# Substitutions in a minibinder against a sigma-70 region 4 protein

The target is an RNA polymerase sigma-70 region 4 domain-containing protein from Eubacteriales.

Target sequence: MINENDENLYKRVEGMLYHYTSNKIRIENKKIDLEELENDYRGVGSITYEERSQPTNAFSSSVENEILKRDEKIIRLRNEIKMIQNQILRIDNAMKELKDYERSLIELKYFKKVNHEKIADELGFEVESIASMKSRIINKLVPLIY

Starting binder sequence: MIRYSDLSPEKQDLVDQIKDAAYKLHKLGESPDITKNNPHPGPGPYMNYQEILAFDADELREALRILRRRLEEARRQ

Co-folded model of the target and the binder:
Amino acid sequence: MINENDENLYKRVEGMLYHYTSNKIRIENKKIDLEELENDYRGVGSITYEERSQPTNAFSSSVENEILKRDEKIIRLRNEIKMIQNQILRIDNAMKELKDYERSLIELKYFKKVNHEKIADELGFEVESIASMKSRIINKLVPLIY
Amino acid sequence: MIRYSDLSPEKQDLVDQIKDAAYKLHKLGESPDITKNNPHPGPGPYMNYQEILAFDADELREALRILRRRLEEARRQ
């Protein structure tokens, strides 16, 4: 009987590899979003004493709520960036343990998304062997990533 | 037909090292072919891997030694 936990980890690694290049782009876009939020936060944080000392609890509570909401969004966005960065780092570290041809196979298959016939031609192996080679390499990566 | 999965762990490791050495030779523009009956005649990185998979452990070690020597020679300037 196949261990379902091992099958799930295998598929998770495939997904991580498949989305590797797009996740690098997502990090850059999230950094842009973060910078915009931080600029807005600093703008609110520069509210003058005159505005802050207005006497209504409703005004002060509304400003505090807006600051808290932006702080939460900034924290969430930083955590999202960190999580994606950590996934990328785990992949990069695991890839270092592969032989050169193994690394090239993963790069062609998942990062460049090249079909098996072209992978075989580039690497000098038989097309029929690519699927089994890929499976063995993913199984090597699983314990290195998790 | 002999499959990679049929090999002992020792032979599998030797075949993996042969594949790596062959790939490195290919990247340097060298043919890695050490087999008698290459089914892909012409320029390229191909070897008859069915022949390689049929090698015993001593033959695999000799193939690897040959490929590594050729790789060292190809890297010299």

Every structure here, and every gain, loss or lack of change in binding, is computed rather than measured.

## The binder's second helix and loops

Trial 1. Should Y49K be a priority when choosing which binders to make?

Prediction: No, modelled binding falls. Y49, in the binder's second helix, rests against target F125, whereas the lysine variant cannot be placed reliably on the target. A flexible, charged chain is probably a poor substitute for a ring on this hydrophobic surface. The starting design remains the parent, the best design so far.

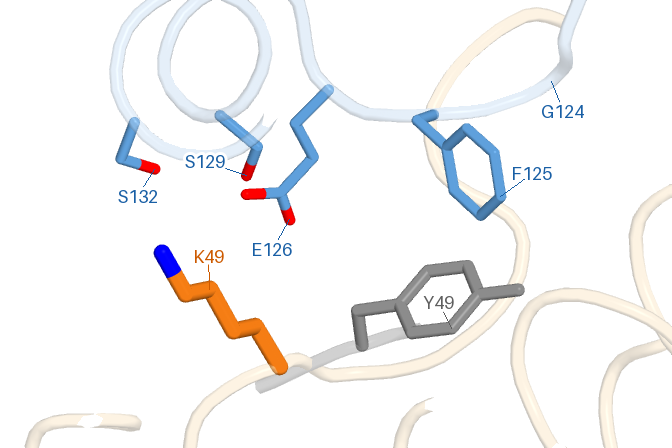
Y49K near target F125, E126 and S129, with the old side chain in gray, the new one in orange and target residues in blue. Each close-up shows one of several predicted models, with close polar atoms joined by dashes; a bond that most other predictions lack is treated as absent in the text.

Trial 2. Relative to the parent, would Y46K be expected to raise or lower binding?

Prediction: Raise it, most likely. The loop tyrosine hydrogen-bonds to target D121 and lies against G124. Lysine forms a salt bridge with D121, contacts G124 and F125, and hydrogen-bonds to the F125 backbone. A positive charge seems to suit this acidic spot. Y46K is carried forward.

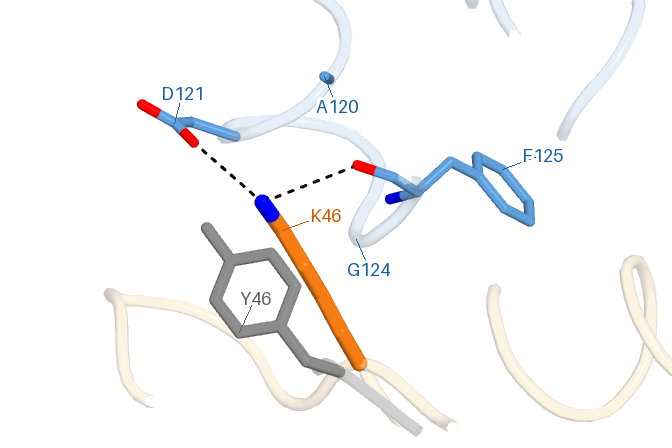
Y46K with target A120, D121, G124 and F125.

Trial 3. Put plainly, does S31V help or harm?

Prediction: It helps modelled binding. Neither serine nor valine at this loop position makes a steady target contact, so the effect appears indirect. The binder shifts: its H40 meets target D121 and G124, and its K19 hydrogen-bonds to target Y101, although salt bridges to target D100 and K140 disappear. S31V joins the parent.

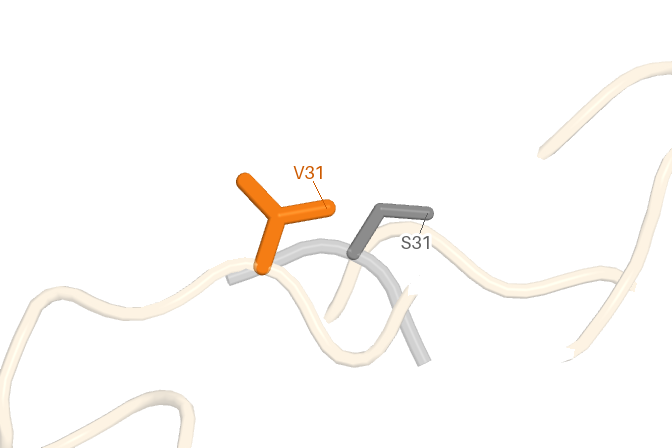
S31V, with no target residue close enough to be drawn.

## The binder's first helix

Trial 4. Does A22L+H26K+M47Q impair binding in the model?

Prediction: Yes, it is expected to impair binding severely. Position 22 has no steady target contact either way, while K26 reaches target E122, L123 and G124, which histidine did not. In the loop, M47's contact with target F125 gives way to Q47 grazing G124 and E126. The binder shifts and its H40 loses its contacts. No single substitution can be blamed from this trial, and the parent stays.

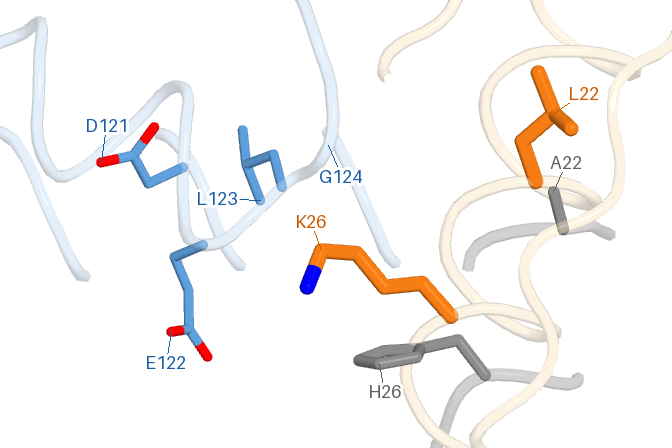
A22L and H26K with target D121, E122, L123 and G124.

Trial 5. How does D20Q alter the interaction with the target?

Prediction: The computed interaction is greatly diminished. Binder D20 lies against target K99 and Y101 and hydrogen-bonds to the D100 backbone, despite the nearby negative charge of D100. Glutamine removes that repulsion, yet the variant has no dependable binding position. Its extra length may fit poorly so close to the target backbone. D20 is retained.

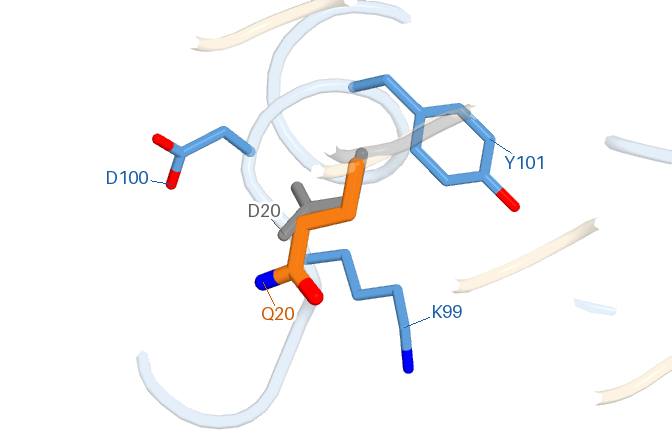
D20Q laid onto the parent's pose, with target K99, D100 and Y101.

Trial 6. Does H26K alone deserve priority?

Prediction: No, expected binding drops sharply. Lysine again reaches target E122, L123 and G124, where histidine had no steady contact. But the binder moves, its H40 leaves target D121 and G124, and its K19 loses the hydrogen bond to Y101. In this parent, the new contacts may cost more than they supply. The parent is unchanged.

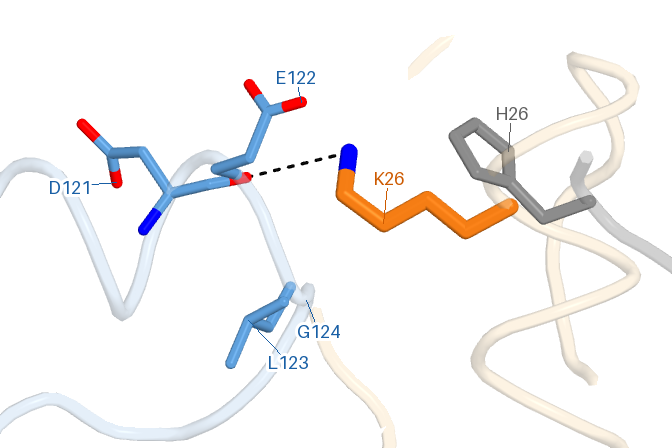
H26K beside target D121, E122, L123 and G124.

Trial 7. Would D16Y+K24H+G42K be expected to raise or lower binding?

Prediction: Lower it, most likely by a wide margin. In the parent, D16 brushes target K99 and Y101, K24 rests on D100, and G42 in the loop skims D121. The variant yields no trustworthy complex. A bulky ring at 16, lost charge at 24 or reduced flexibility at 42 could each contribute. None is kept.

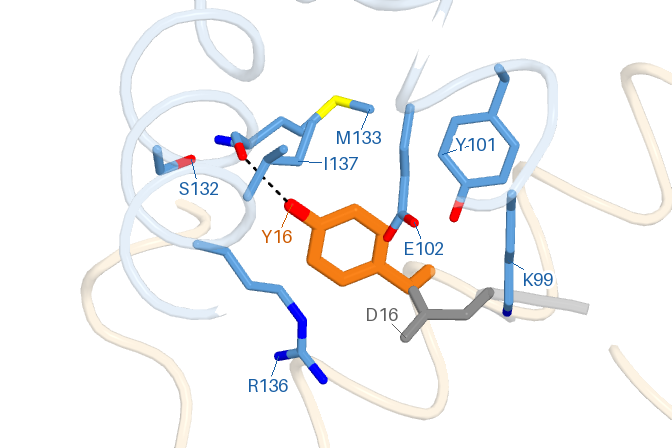
D16Y with target residues including K99, Y101, E102 and R136.

Trial 8. Does K24R help or harm?

Prediction: It harms modelled binding badly. Arginine keeps lysine's contact with target D100 and adds a salt bridge, which looks favorable locally. Elsewhere, binder K19 loses its hydrogen bond to Y101, and binder H40 loses hold of G124 and F125. These losses may matter, but the local contacts do not explain so large a drop. K24 stays.

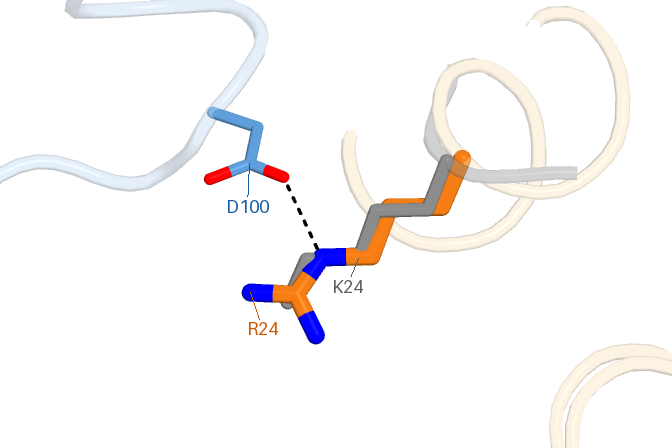
K24R beside target D100.

Trial 9. Is Q17E+Y23L+H26K predicted to impair binding?

Prediction: No, computed binding improves. E17 turns a glancing contact with target K99 into a salt bridge. L23 keeps tyrosine's contacts with target Y101 and L123, giving up D100 and the hydrogen bond to S104. With the binder shifted, K26 lies along target E122 to G124 and now also hydrogen-bonds to the D121 backbone.

H26K alone was strongly unfavorable, so its effect depends on its companions. The smaller leucine may let the helix settle differently, though no variant isolates this. All three substitutions are carried forward.

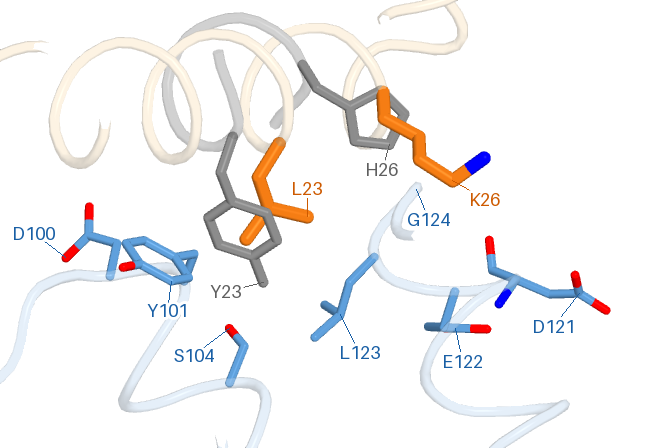
Y23L and H26K with target D100, Y101, S104 and D121 to G124.

## Contacts around target K99, Y101 and F125

Trial 10. What does D16H+E17N+K19F do to the interaction?

Prediction: The modelled interaction is diminished. H16 preserves aspartate's contacts with target K99 and Y101 without its repulsion from E102. F19 keeps lysine's contacts with target Y101 and F125 and adds M133. However, N17 gives up the salt bridge to K99, and binder Y49 leaves F125. Those losses may outweigh the gains, and the parent stands.

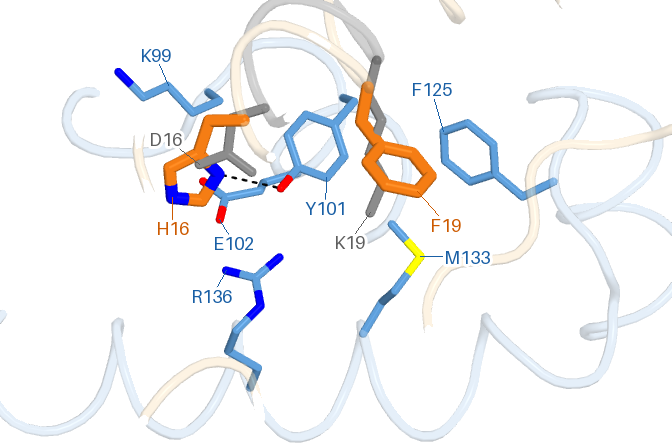
D16H and K19F with target K99, Y101, E102, F125, M133 and R136.

Trial 11. Should D20N move up the list of binders to make?

Prediction: No, expected binding falls steeply. D20 now hydrogen-bonds to the backbone of both target D100 and Y101. Asparagine is nearly the same size, yet the model cannot settle on a placement for this variant. Length alone therefore cannot explain the preference for aspartate, whose carboxylate may be a better acceptor for backbone NH groups. D20 stays.

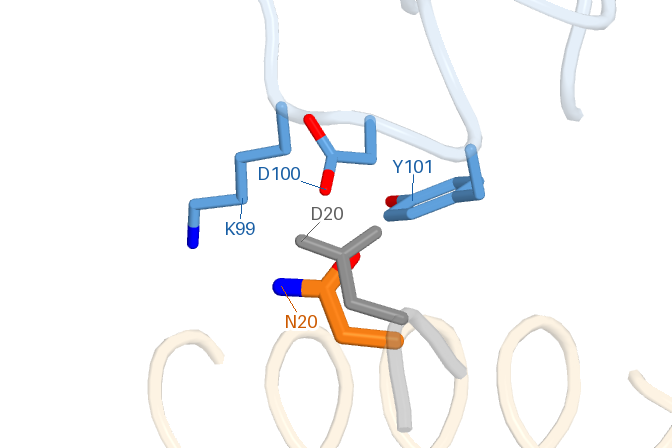
D20N with target K99, D100 and Y101.

Trial 12. Is D13E+D20N+Y49H likely to raise or lower binding?

Prediction: Lower it, most likely. Position 13, previously without a steady contact, gains a salt bridge to target K99. H49 trades tyrosine's contact with F125 for S129 and M133, while binder M47 gains backbone hydrogen bonds to target G124 and E126. Here N20 does keep the bonds to the D100 and Y101 backbone, so asparagine can make them, though perhaps more weakly. The drop is milder than with D20N alone, but the parent still leads.

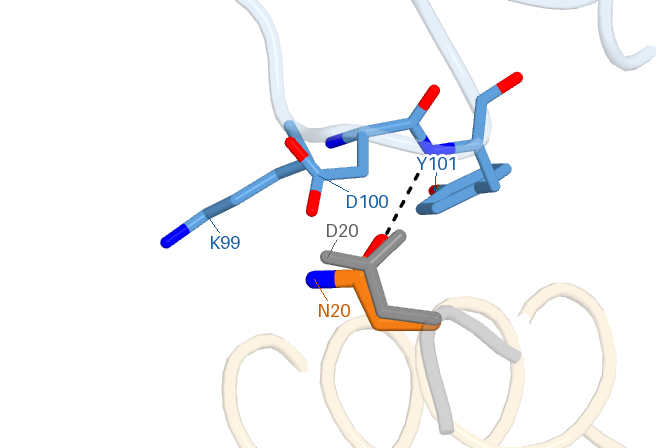
D20N, one of this trial's substitutions, near target K99, D100 and Y101.

Trial 13. On balance, does Y4I+K19L+K26F help or harm?

Prediction: It harms computed binding. I4, in the binder's N-terminal loop, still meets target R136, and L19 still meets Y101 and F125. F26 covers target E122 to G124 as lysine did, but its ring cannot donate the hydrogen bond to the D121 backbone. That is a plausible cost, although it is not tested separately. The parent is kept.

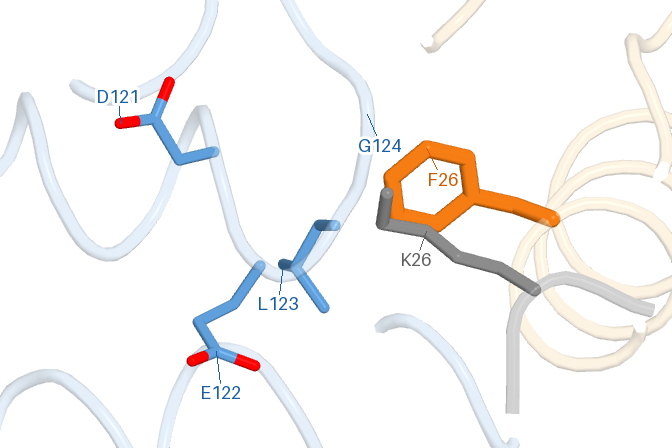
K26F with target D121, E122, L123 and G124.

Trial 14. Would K19M be expected to impair binding?

Prediction: No, modelled binding is left about as it was. Methionine touches target Y101 and F125 just as lysine does, without a positive charge near R136. Binder K46 gains a salt bridge to D121, while binder Y49 leaves F125. The nonpolar stretch of either side chain seems sufficient at 19. The parent keeps lysine.

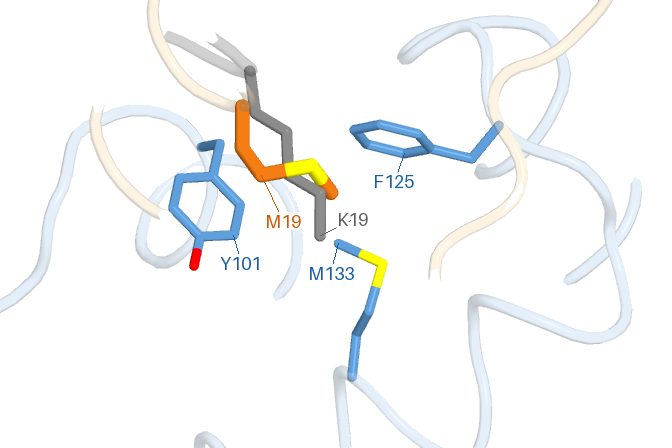
K19M with target Y101, F125 and M133.

## The binder's loops and the interface rim

Trial 15. How is the interaction altered by S5D+N48T+Q50F?

Prediction: It is greatly diminished in the model. D5 grazes target R136 and T48 rests on E126, where neither original residue had a steady contact. F50 only skims target E126, E128 and S129, much as glutamine skimmed E126, and binder Y49 loses F125. A hydrophobic ring may be ill suited to this polar rim, but the contacts do not account for the size of the drop. The parent stays.

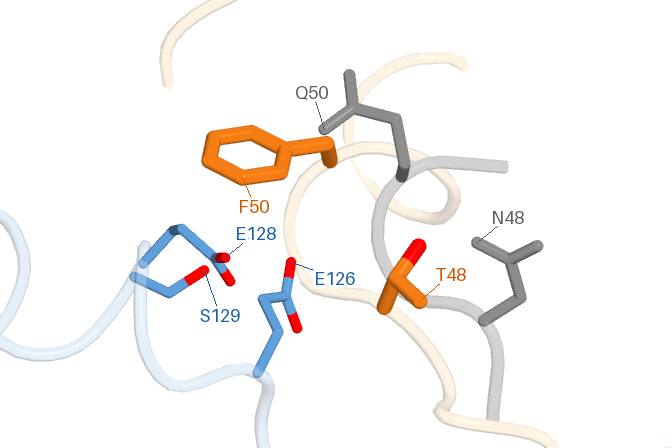
N48T and Q50F with target E126, E128 and S129.

Trial 16. Is Y4W+K19M+P45K worth prioritizing?

Prediction: Yes, expected binding rises. W4 replaces tyrosine against target R136, where a broader ring could favor a cation–π interaction. M19 keeps the contacts with target Y101 and F125, and position 45 has no steady contact before or after. Binder K46 gains its salt bridge to D121, as it did with K19M alone. Since that variant was about neutral, the gain probably involves Y4W, P45K or the combination. All three enter the parent.

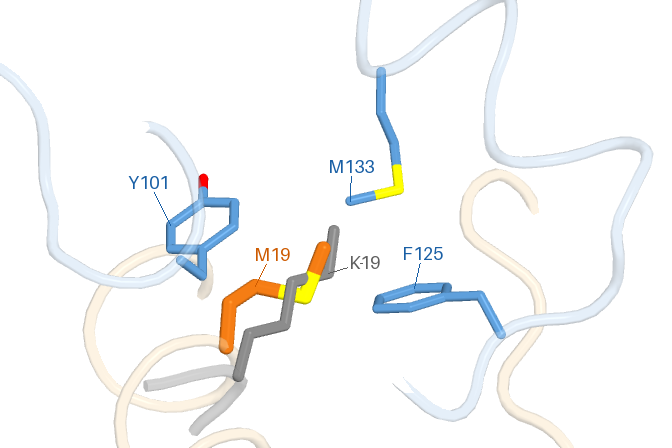
K19M, one of this trial's substitutions, beside target Y101, F125 and M133.

Trial 17. Against the parent, should D13E raise or lower predicted binding?

Prediction: Neither; it would likely leave binding about unchanged. D13, in the first helix, has no steady target contact. The longer glutamate only brushes target K99, without the salt bridge seen in trial 12. The parent keeps D13.

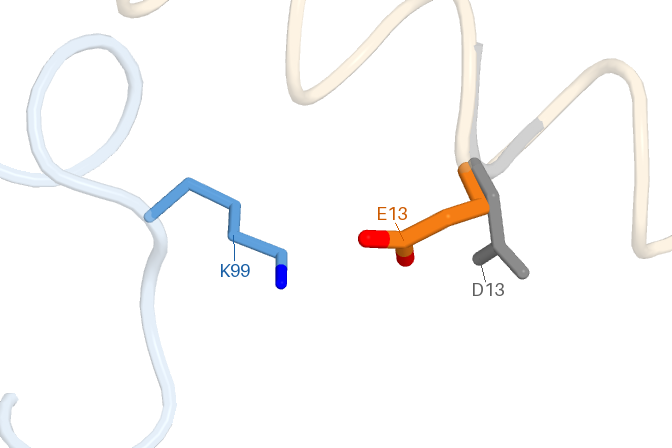
D13E near target K99.

Trial 18. Does D16Y+K46N+M47H help or harm?

Prediction: It harms modelled binding severely. In the parent, D16 hydrogen-bonds to target Y101, K46 forms a salt bridge with D121, and M47 lies against G124 and F125 while its backbone bonds to G124 and E126. The variant has no reliable docked arrangement. N46 cannot form the salt bridge, and the other D16Y variant also fared badly, but the causes cannot be separated. The parent stays.

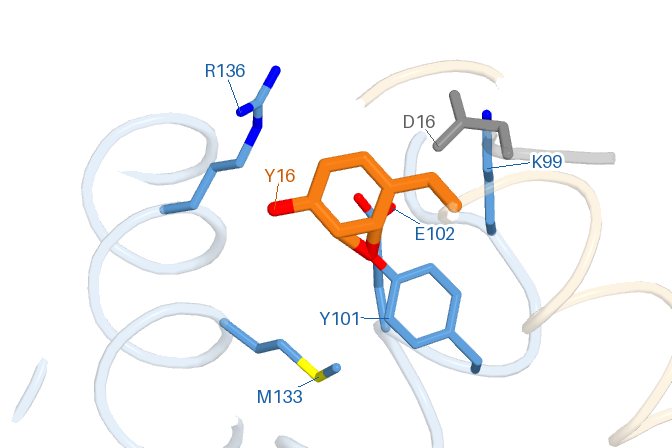
D16Y among target K99, Y101, E102, M133 and R136.

## What this target wants from a binder

The best design comes from trial 16 and carries Y4W+Q17E+K19M+Y23L+H26K+S31V+P45K+Y46K. It is predicted to bind far better than the start, with a confidently modelled interface.

Final binder sequence: MIRWSDLSPEKQDLVDEIMDAALKLKKLGEVPDITKNNPHPGPGKKMNYQEILAFDADELREALRILRRRLEEARRQ

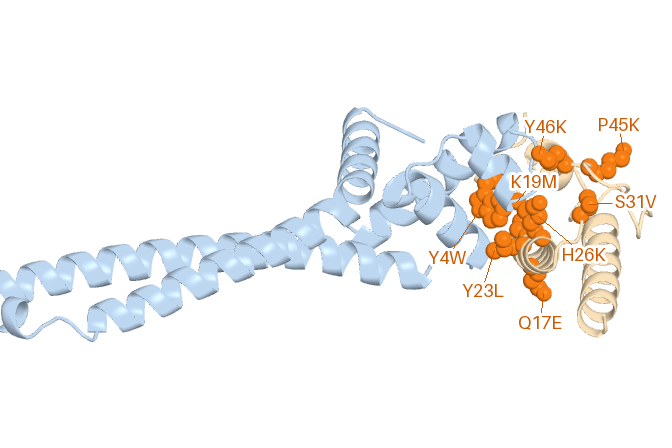
The final complex, with the target in pale blue, the binder in pale orange and side chains that differ from the start as orange spheres.

Along the binder's first helix, the predictions favor aspartate at 20, bonded to the backbone of target D100 and Y101. Beside it, D16 hydrogen-bonds to Y101, and nonpolar M19 and L23 rest on that ring, with lysine serving about as well at 19. K26 reaches the target's D121 backbone, but is favored only in designs that also carry E17 and L23.

In the binder's loop, the predictions favor lysine at 46 to pair with target D121. M47 bonds backbone to backbone with G124 and E126, and N48 hydrogen-bonds to E126. The second helix supplies I52 against target F125 and an aromatic Y49 across S129, S132, M133 and R136, while W4 also meets R136. Valine is favored at 31 despite having no steady target contact.

The predictions argue against amides at 20, arginine at 24 and lysine at 49, and, less directly, against tyrosine at 16 or replacing M47. They also caution against judging a substitution by a new salt bridge or extra contact alone, since several such variants fare worse overall.